Antibody recognition of a PIN domain-containing protein

The site on this PIN domain-containing protein poses a problem of mixed chemistry. Its helices and loops set lysines and glutamates among alanines, leucines and aromatic rings. A binder must cover the nonpolar surface while leaving each charge either in water or beside a suitable partner.

Target sequence: MALLENDTIFAYLNEYDPNHATAERIFQKLEKGDIQVEISSVSLIEMELIYRSEKMEDKLLKHLAAVAALPNVKYIALTPDVAVASVYLRQTLNLTFFDSHYAATALNLDRTIISFDKAYDKVPGLTRIKPDTI

Starting antibody Fv: VH: EVQLVQSGAEVKKPGESLKISCKGSGYDFARYFIGWVRQMPGKGLEWMGDILPKLSYAYYSEKFKVQVTISADKSISTAYLQWSSLKASDTAMYYCARQLTRPKVFFAYWGQGTLVTVSS VL: DIVMTQTPLSLSVTPGQPASISCRSSQSLDYSRLPTELHWYLQKPGQSPQLLIYEVSNRFEGVPDRFSGSGSGTDFTLKISRVEAEDVGVYYCMQTYSLLTTFGQGTKVEIK

In silico complex, binder last:
Amino acid sequence: MALLENDTIFAYLNEYDPNHATAERIFQKLEKGDIQVEISSVSLIEMELIYRSEKMEDKLLKHLAAVAALPNVKYIALTPDVAVASVYLRQTLNLTFFDSHYAATALNLDRTIISFDKAYDKVPGLTRIKPDTI
Amino acid sequence: EVQLVQSGAEVKKPGESLKISCKGSGYDFARYFIGWVRQMPGKGLEWMGDILPKLSYAYYSEKFKVQVTISADKSISTAYLQWSSLKASDTAMYYCARQLTRPKVFFAYWGQGTLVTVSS
Amino acid sequence: DIVMTQTPLSLSVTPGQPASISCRSSQSLDYSRLPTELHWYLQKPGQSPQLLIYEVSNRFEGVPDRFSGSGSGTDFTLKISRVEAEDVGVYYCMQTYSLLTTFGQGTKVEIK
Repeated sequence: MALLENDTIFAYLNEYDPNHATAERIFQKLEKGDIQVEISSVSLIEMELIYRSEKMEDKLLKHLAAVAALPNVKYIALTPDVAVASVYLRQTLNLTFFDSHYAATALNLDRTIISFDKAYDKVPGLTRIKPDTI
Repeated sequence: EVQLVQSGAEVKKPGESLKISCKGSGYDFARYFIGWVRQMPGKGLEWMGDILPKLSYAYYSEKFKVQVTISADKSISTAYLQWSSLKASDTAMYYCARQLTRPKVFFAYWGQGTLVTVSS
Repeated sequence: DIVMTQTPLSLSVTPGQPASISCRSSQSLDYSRLPTELHWYLQKPGQSPQLLIYEVSNRFEGVPDRFSGSGSGTDFTLKISRVEAEDVGVYYCMQTYSLLTTFGQGTKVEIK
């Protein structure tokens, strides 16, 4: 069971995203139960921050509710151990703030992450699944 | 196929309570927003509010939030619109509608409507 | 609340002729990272509303290609290239940009 990165969720929610068609296919499989994924609670916080910074806050309630209503998802709460690991990864691998959290979360689970972001390829012990291969 | 079937027409007196229903089928009822829309005689469409049954979360238009209660019973795939005390001005056609997809919140599937007549 | 203003409020069309309906919002309906939240509905006499066009220009399934939508920001247009008898009814624009969803006042389309 792989961790689903926010970049795939945003590609799904935005029809104009160049990766929208790929994301849509993944979410159709998720709906059918052909795949199951994990989503970090930190992903929901990042979504809120992005929606506020982009002046999309009026969509936030219904889009968060849509994510919360997804079937075949296991939500993963942030733990202190993951928080410590995220700081280590950020400082040693030059990952962005949220990328370090997702990498640390996935490493503490099945060590796999679904993402368009090649930055995860640098993380020892982590396997990135390219969304277009699913 | 997605279907929304509403309860039958109602004739009521001012001050009476009323609860009308909208039964959804052909989809996972709990996981989609259902909204209610009012149409007064000879008038346009007015959005009243939405509910997501899975979370029992209802969100209302400012105009209607103290006038009605929106609820759902997931076990029977049914949404409700409820008045504690009807007024003559509540005479209208009431539609339920479901969003197109989870992220696309605008209404794509509509019930047949419930006519509510409130007269002395 | 976002006010949606339709013009004209009534339209009489000879069958086979084009029709055009304008919808203006009191503020922009565009998002930077999401589709524009303007939609069009038709309510035929005695029927429930039906979705025609969503997110400005996308035809809903089963909607004939004589219906098209365009616009951005605050100004939107629904066009019917050749009006048919089955197109009679009241057309509404609707925005879902805000959590407080609002409809335009409606445009009644009749056949002359």

All structures and changes in binding described here are computed from predicted interfaces, not measured. Binder residues are marked heavy or light, and unmarked residues belong to the target. Numbering is sequential along each chain. Each step is made on, and compared with, the current lead, initially the starting Fv.

1. Heavy K104I is predicted to be a neutral change. The CDR-H3 lysine lies against target E15 and forms a salt bridge with it, whereas isoleucine finds no lasting partner. The backbone hydrogen bond from heavy P103 to H63 also goes. The ion pair may do little more than repay the cost of shedding water. The lysine stays.

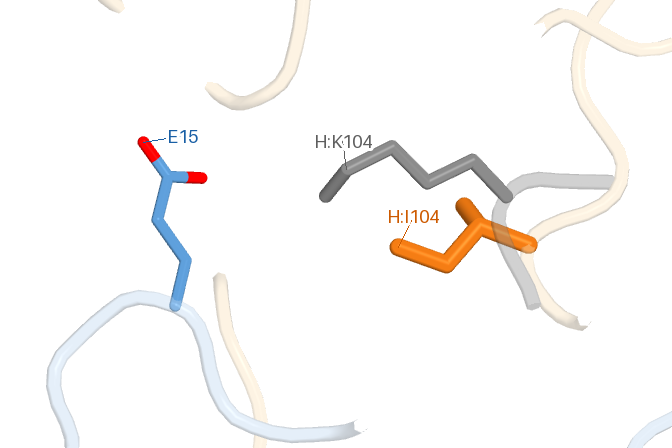
Heavy K104I beside target E15, with the old side chain gray, the new one orange and the target residue blue. Here and below, any dashes link polar atoms that lie close in one sampled model; the text counts only contacts that most of the models share.

2. The variant with heavy V105I, light Y54T and light T96Q shows poorer predicted binding. Beforehand, heavy V105 rests on K62, while light Y54, in the framework, and light T96 only graze E15 and K59, respectively. The variant cannot be placed reliably on the target, so contacts cannot explain the decline. None of the replacements is kept.

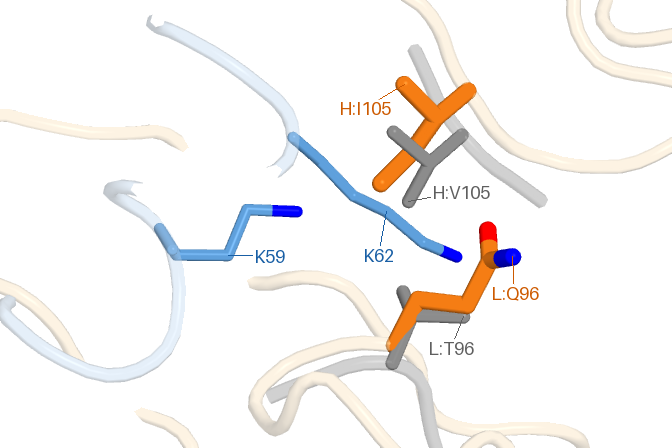
Heavy V105I and light T96Q with target K59 and K62.

3. Light P35M, E55K and T96Q, applied together, yield what is expected to be a far looser binder. Light P35 ordinarily lies against E15 and Y16, and light E55 sits near the like charge of E15. Reversing that charge could relieve repulsion, but no dependable pose emerges to show it. Light T96Q recurs from step 2, though never alone, so the cause remains open. The set is dropped.

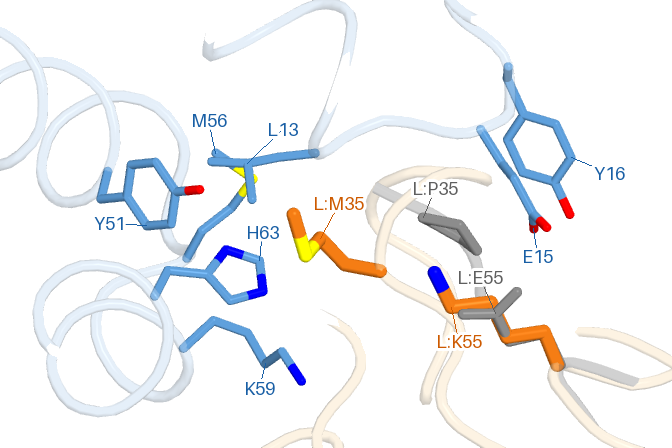
Light P35M and E55K, laid onto the earlier design's pose, with target residues including E15 and Y16.

4. Light Y97N leaves predicted affinity as it is. The CDR-L3 tyrosine only brushes K55, D58 and K59, and asparagine remains marginally in touch with the latter two. The ring appears too peripheral to matter much, and the current lead stands.

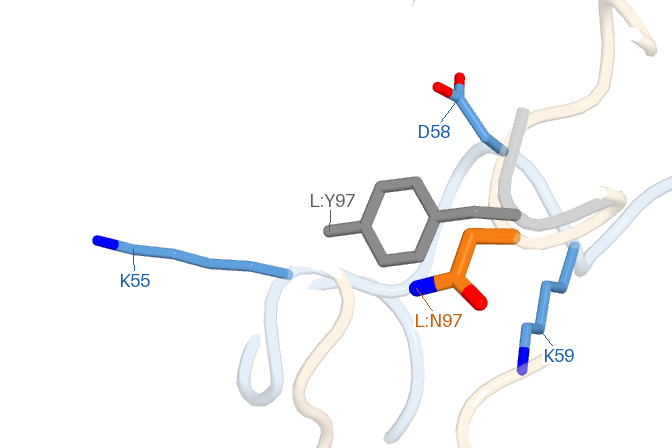
Light Y97N with target K55, D58 and K59.

5. The replacement is heavy V105D, and the computed outcome is an improvement in binding. Valine offers K62 only a nonpolar surface. Aspartate, similar in size, preserves that packing and forms salt bridges with both K59 and K62. These lysines lie about a helical turn apart, and their combined charge probably rewards a nearby carboxylate. Heavy D105 is carried forward.

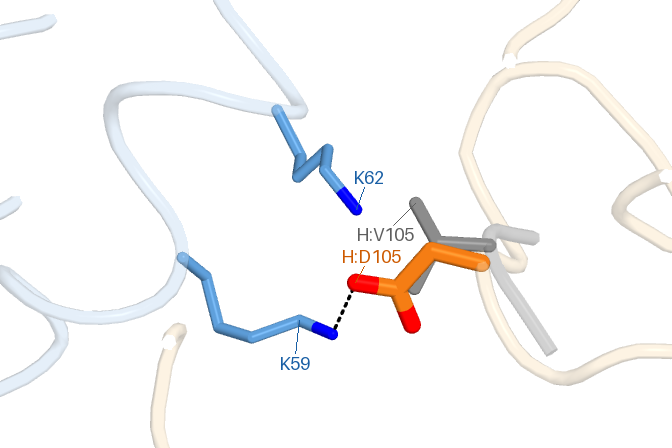
Heavy V105D with target K59 and K62.

6. Light S32D is modelled as probably neutral. The CDR-L1 serine hydrogen-bonds to E54, while aspartate holds no steady contact. The bond seems dispensable, and the new carboxylate may avoid the acidic E54 by facing water. Serine remains in the current lead.

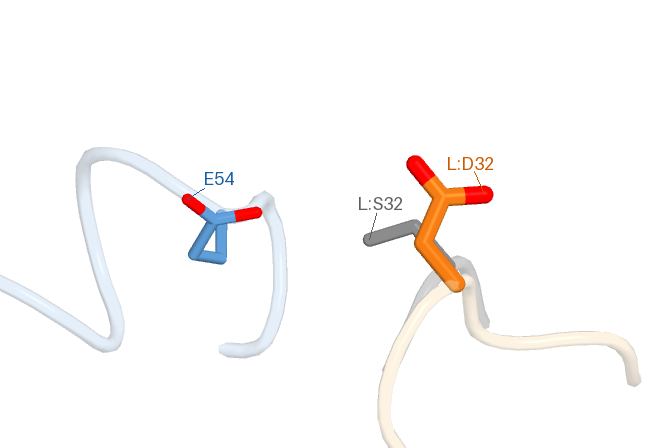
Light S32D with target E54.

7. The light R33M variant shows unchanged predicted binding. Arginine lies along E54 and pairs with its charge. Methionine gives up the salt bridge, keeps the backbone hydrogen bond to N14, and settles against I50, E54 and M56. Added nonpolar contact apparently balances the lost ion pair, and the replacement is not adopted.

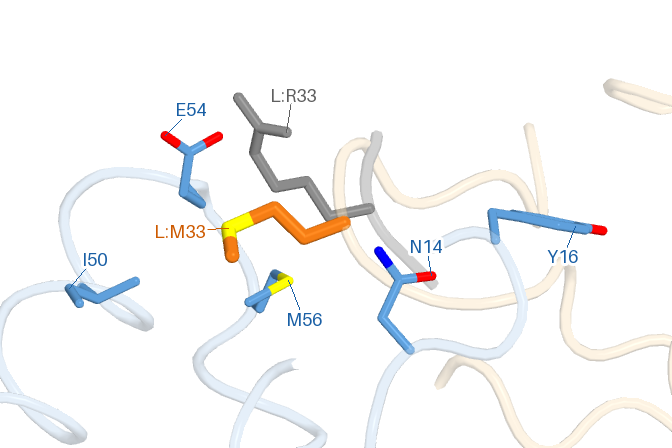
Light R33M with target N14, I50, E54 and M56.

8. Light L99I yields a binder computed to be equivalent to the current lead. Either isomer meets target L61 from CDR-L3, suggesting that this hydrophobic contact is indifferent to where the side chain branches. Leucine is retained.

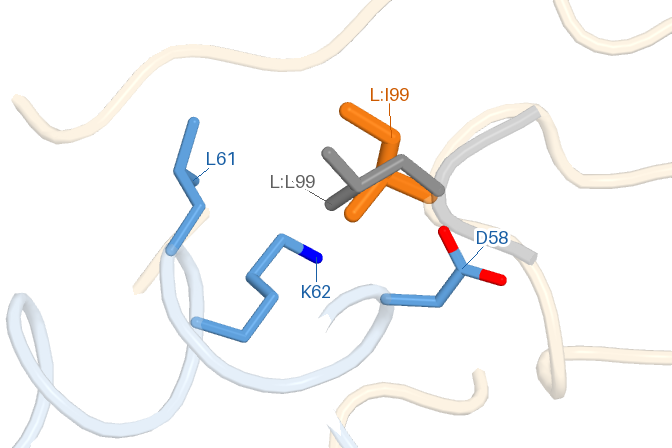
Light L99I with target D58, L61 and K62.

9. Heavy K54L, heavy P103K and light S32T together improve predicted affinity. Heavy L54 covers A69 as the lysine did, without bringing a charge to that nonpolar spot. Heavy K103 loses the proline's backbone hydrogen bond to H63, but lies against Y12 and L13 and forms salt bridges with E15 and E24. Light T32 gives up the bond to E54 and only skims Y16. The new ion pairs are a plausible source of the gain, though this step cannot apportion credit. All three replacements are carried forward.

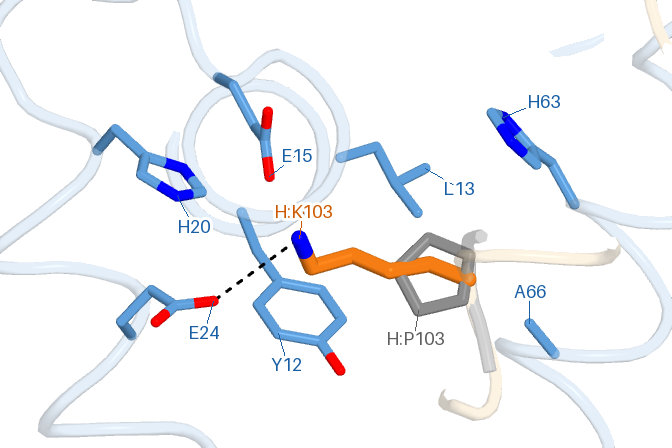
Heavy P103K with target residues including Y12, L13, E15, E24 and H63.

10. With heavy Y57F, the modelled outcome is an improvement in binding. Both rings rest on L61, and removing the hydroxyl may make it cheaper to exclude water beside that leucine. Elsewhere, heavy K103 gains a hydrogen bond to the Y12 backbone, so the cause need not be wholly local. Heavy F57 joins the current lead.

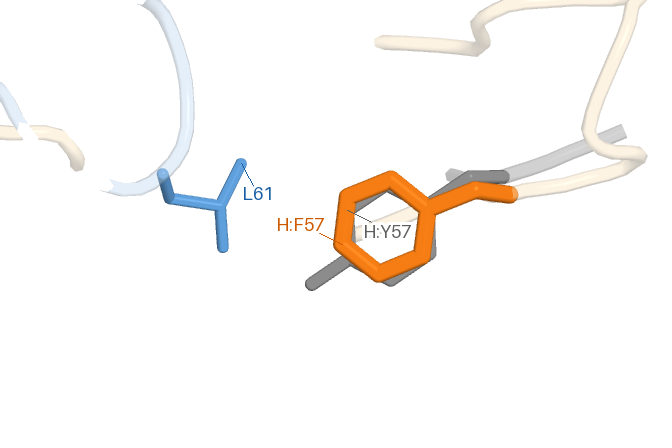
Heavy Y57F with target L61.

11. Heavy R31S is predicted to give a worse binder. The CDR-H1 arginine lies over A69 and P71 and hydrogen-bonds to the backbone of A69 and L70, where a helix gives way to a loop. Such helix ends expose carbonyls that suit a positively charged donor. Serine scarcely reaches A69 and seems too short for the task, so arginine stays.

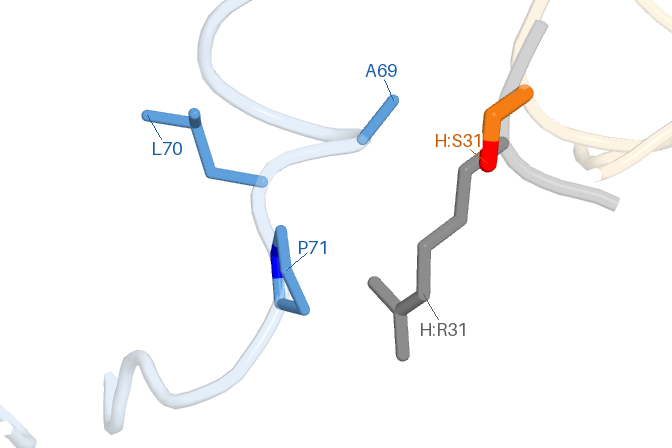
Heavy R31S with target A69, L70 and P71.

12. The heavy L52K variant shows far poorer computed binding. The CDR-H2 leucine sits on A65. Lysine touches both A65 and A69, but heavy R102 loses its hold on A66 and A69. Alanine methyl groups cannot compensate a buried charge, and repulsion of heavy R102 may add to the cost. Leucine is kept.

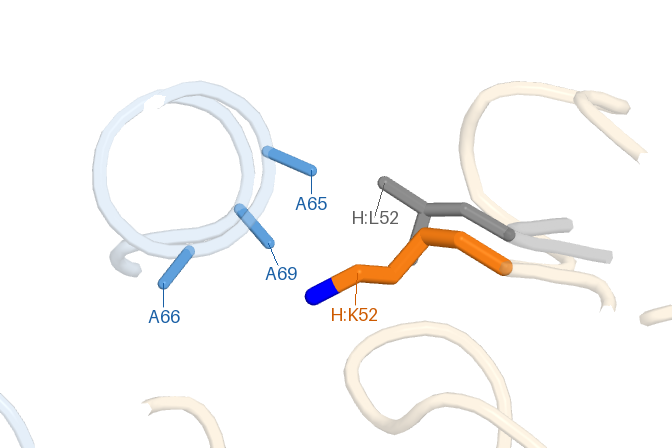
Heavy L52K with target A65, A66 and A69.

13. Light R33W, applied to the current lead, yields a binder predicted to be tighter. Arginine's salt bridge with E54 disappears, and tryptophan spreads across F10, N14, I50, Y51, E54 and M56, while its backbone hydrogen-bonds to that of E15. The broad indole reaches aromatic residues that methionine missed in step 7, which may explain why this exchange pays. Light W33 is carried forward.

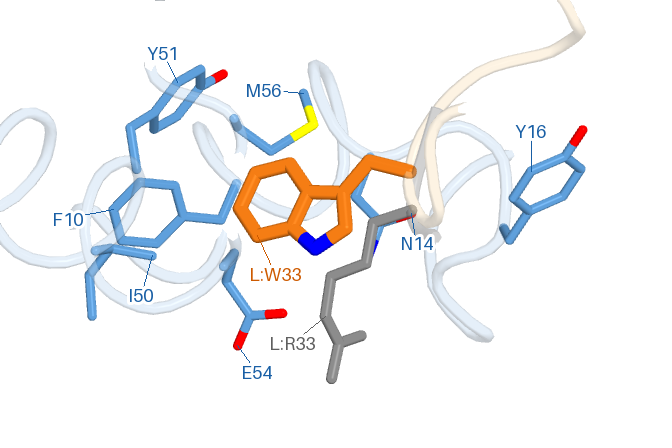
Light R33W with target F10, N14, I50, Y51, E54 and M56.

14. Heavy K103P weakens predicted affinity. Proline keeps the contact with Y12 and restores the backbone hydrogen bond to H63, but forfeits the salt bridges with E15 and E24. Light W33 also loses its contact with I50 and its backbone bond to E15. This reversal isolates one part of step 9 and supports a contribution from the lysine, probably through charge pairing. Heavy K103 remains.

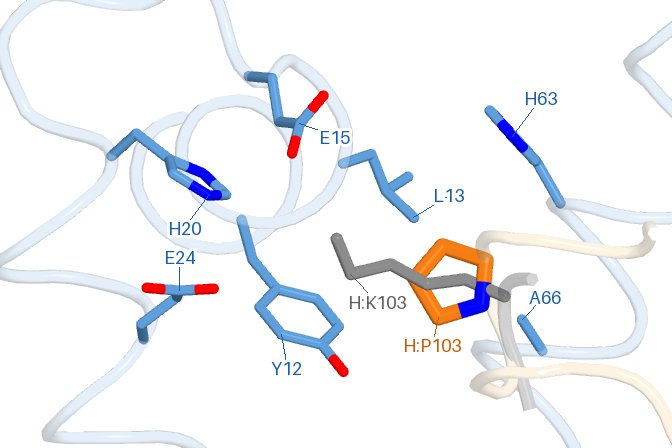
Heavy K103P with target residues including Y12, E15, E24 and H63.

15. The replacements are heavy R31P, light Y31I and light T96H, and the computed outcome is a steep decline in binding. Heavy P31 cannot donate the arginine's hydrogen bonds and hardly meets A69. Light I31 still lies against M56 and K59, and light H96 retains a backbone hydrogen bond to K59. Step 11 makes the lost arginine a likely contributor, but the larger penalty cannot be assigned to any one replacement. All are discarded.

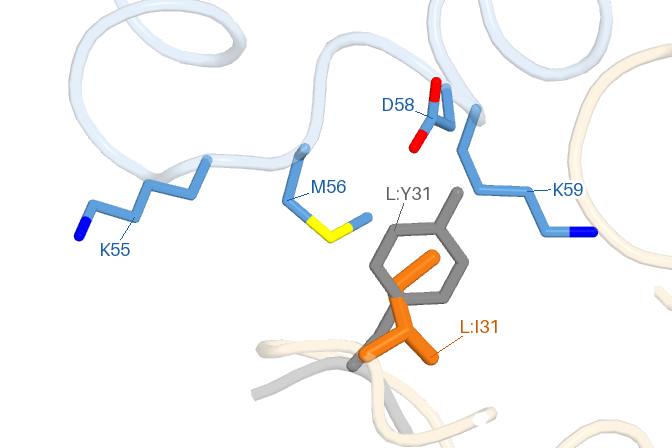
Light Y31I with target K55, M56, D58 and K59.

16. Light W33F is expected to give a worse binder. Phenylalanine keeps N14, E54 and M56 but loses F10, I50 and Y51, along with the backbone bond to E15. An aromatic ring alone appears insufficient without the reach of the indole, and tryptophan stays.

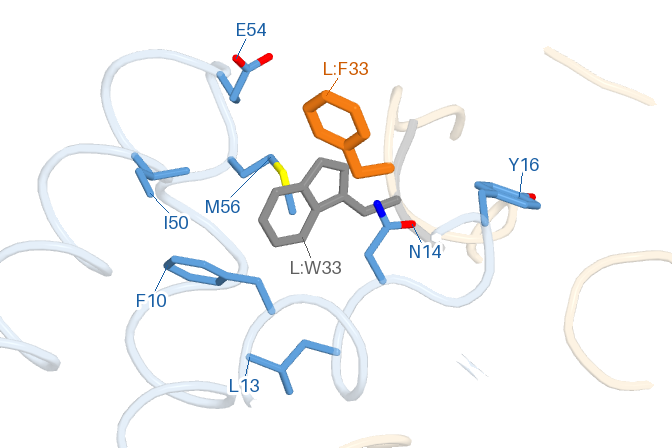
Light W33F with target residues including F10, N14, I50, E54 and M56.

The best design overall is the lead from step 13, which combines heavy K54L, Y57F, P103K and V105D with light S32T and R33W. It is predicted to bind far better than the start, and its interface is modelled with confidence.

Final sequence: VH: EVQLVQSGAEVKKPGESLKISCKGSGYDFARYFIGWVRQMPGKGLEWMGDILPLLSFAYYSEKFKVQVTISADKSISTAYLQWSSLKASDTAMYYCARQLTRKKDFFAYWGQGTLVTVSS VL: DIVMTQTPLSLSVTPGQPASISCRSSQSLDYTWLPTELHWYLQKPGQSPQLLIYEVSNRFEGVPDRFSGSGSGTDFTLKISRVEAEDVGVYYCMQTYSLLTTFGQGTKVEIK

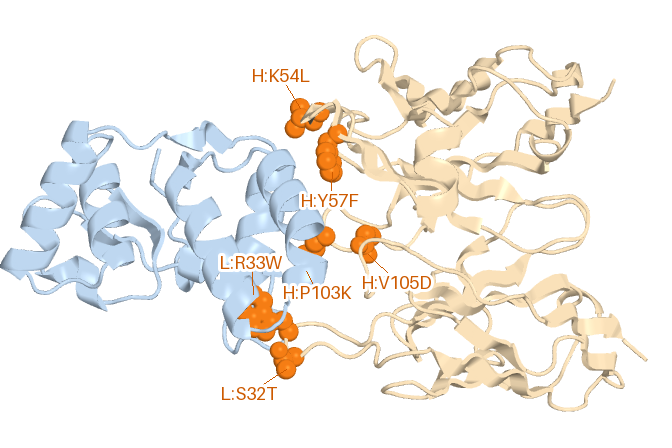
The whole final complex, with the target pale blue, the binder pale orange and the side chains that differ from the start as orange spheres.

The predictions favor charged side chains where the target groups opposite charges. Heavy D105 pairs with K59 and K62, alongside light E37 and heavy D50, while heavy K103 engages E15 and E24. The helix end at A69 and L70 prefers a long hydrogen-bond donor, supplied by heavy R31. On the less polar surfaces, the favored choices are a broad indole at light 33, phenylalanine at heavy 57 against L61, and leucine at heavy 52 against A65. Heavy 104 and light 32, 97 and 99 tolerate the single replacements tried.

The predictions argue against bringing lysine to the alanine patch from heavy 52, shortening heavy R31, returning heavy K103 to proline or shrinking light W33. Combinations that enlarge light T96 also fare poorly, although that position's own part in the losses is unresolved.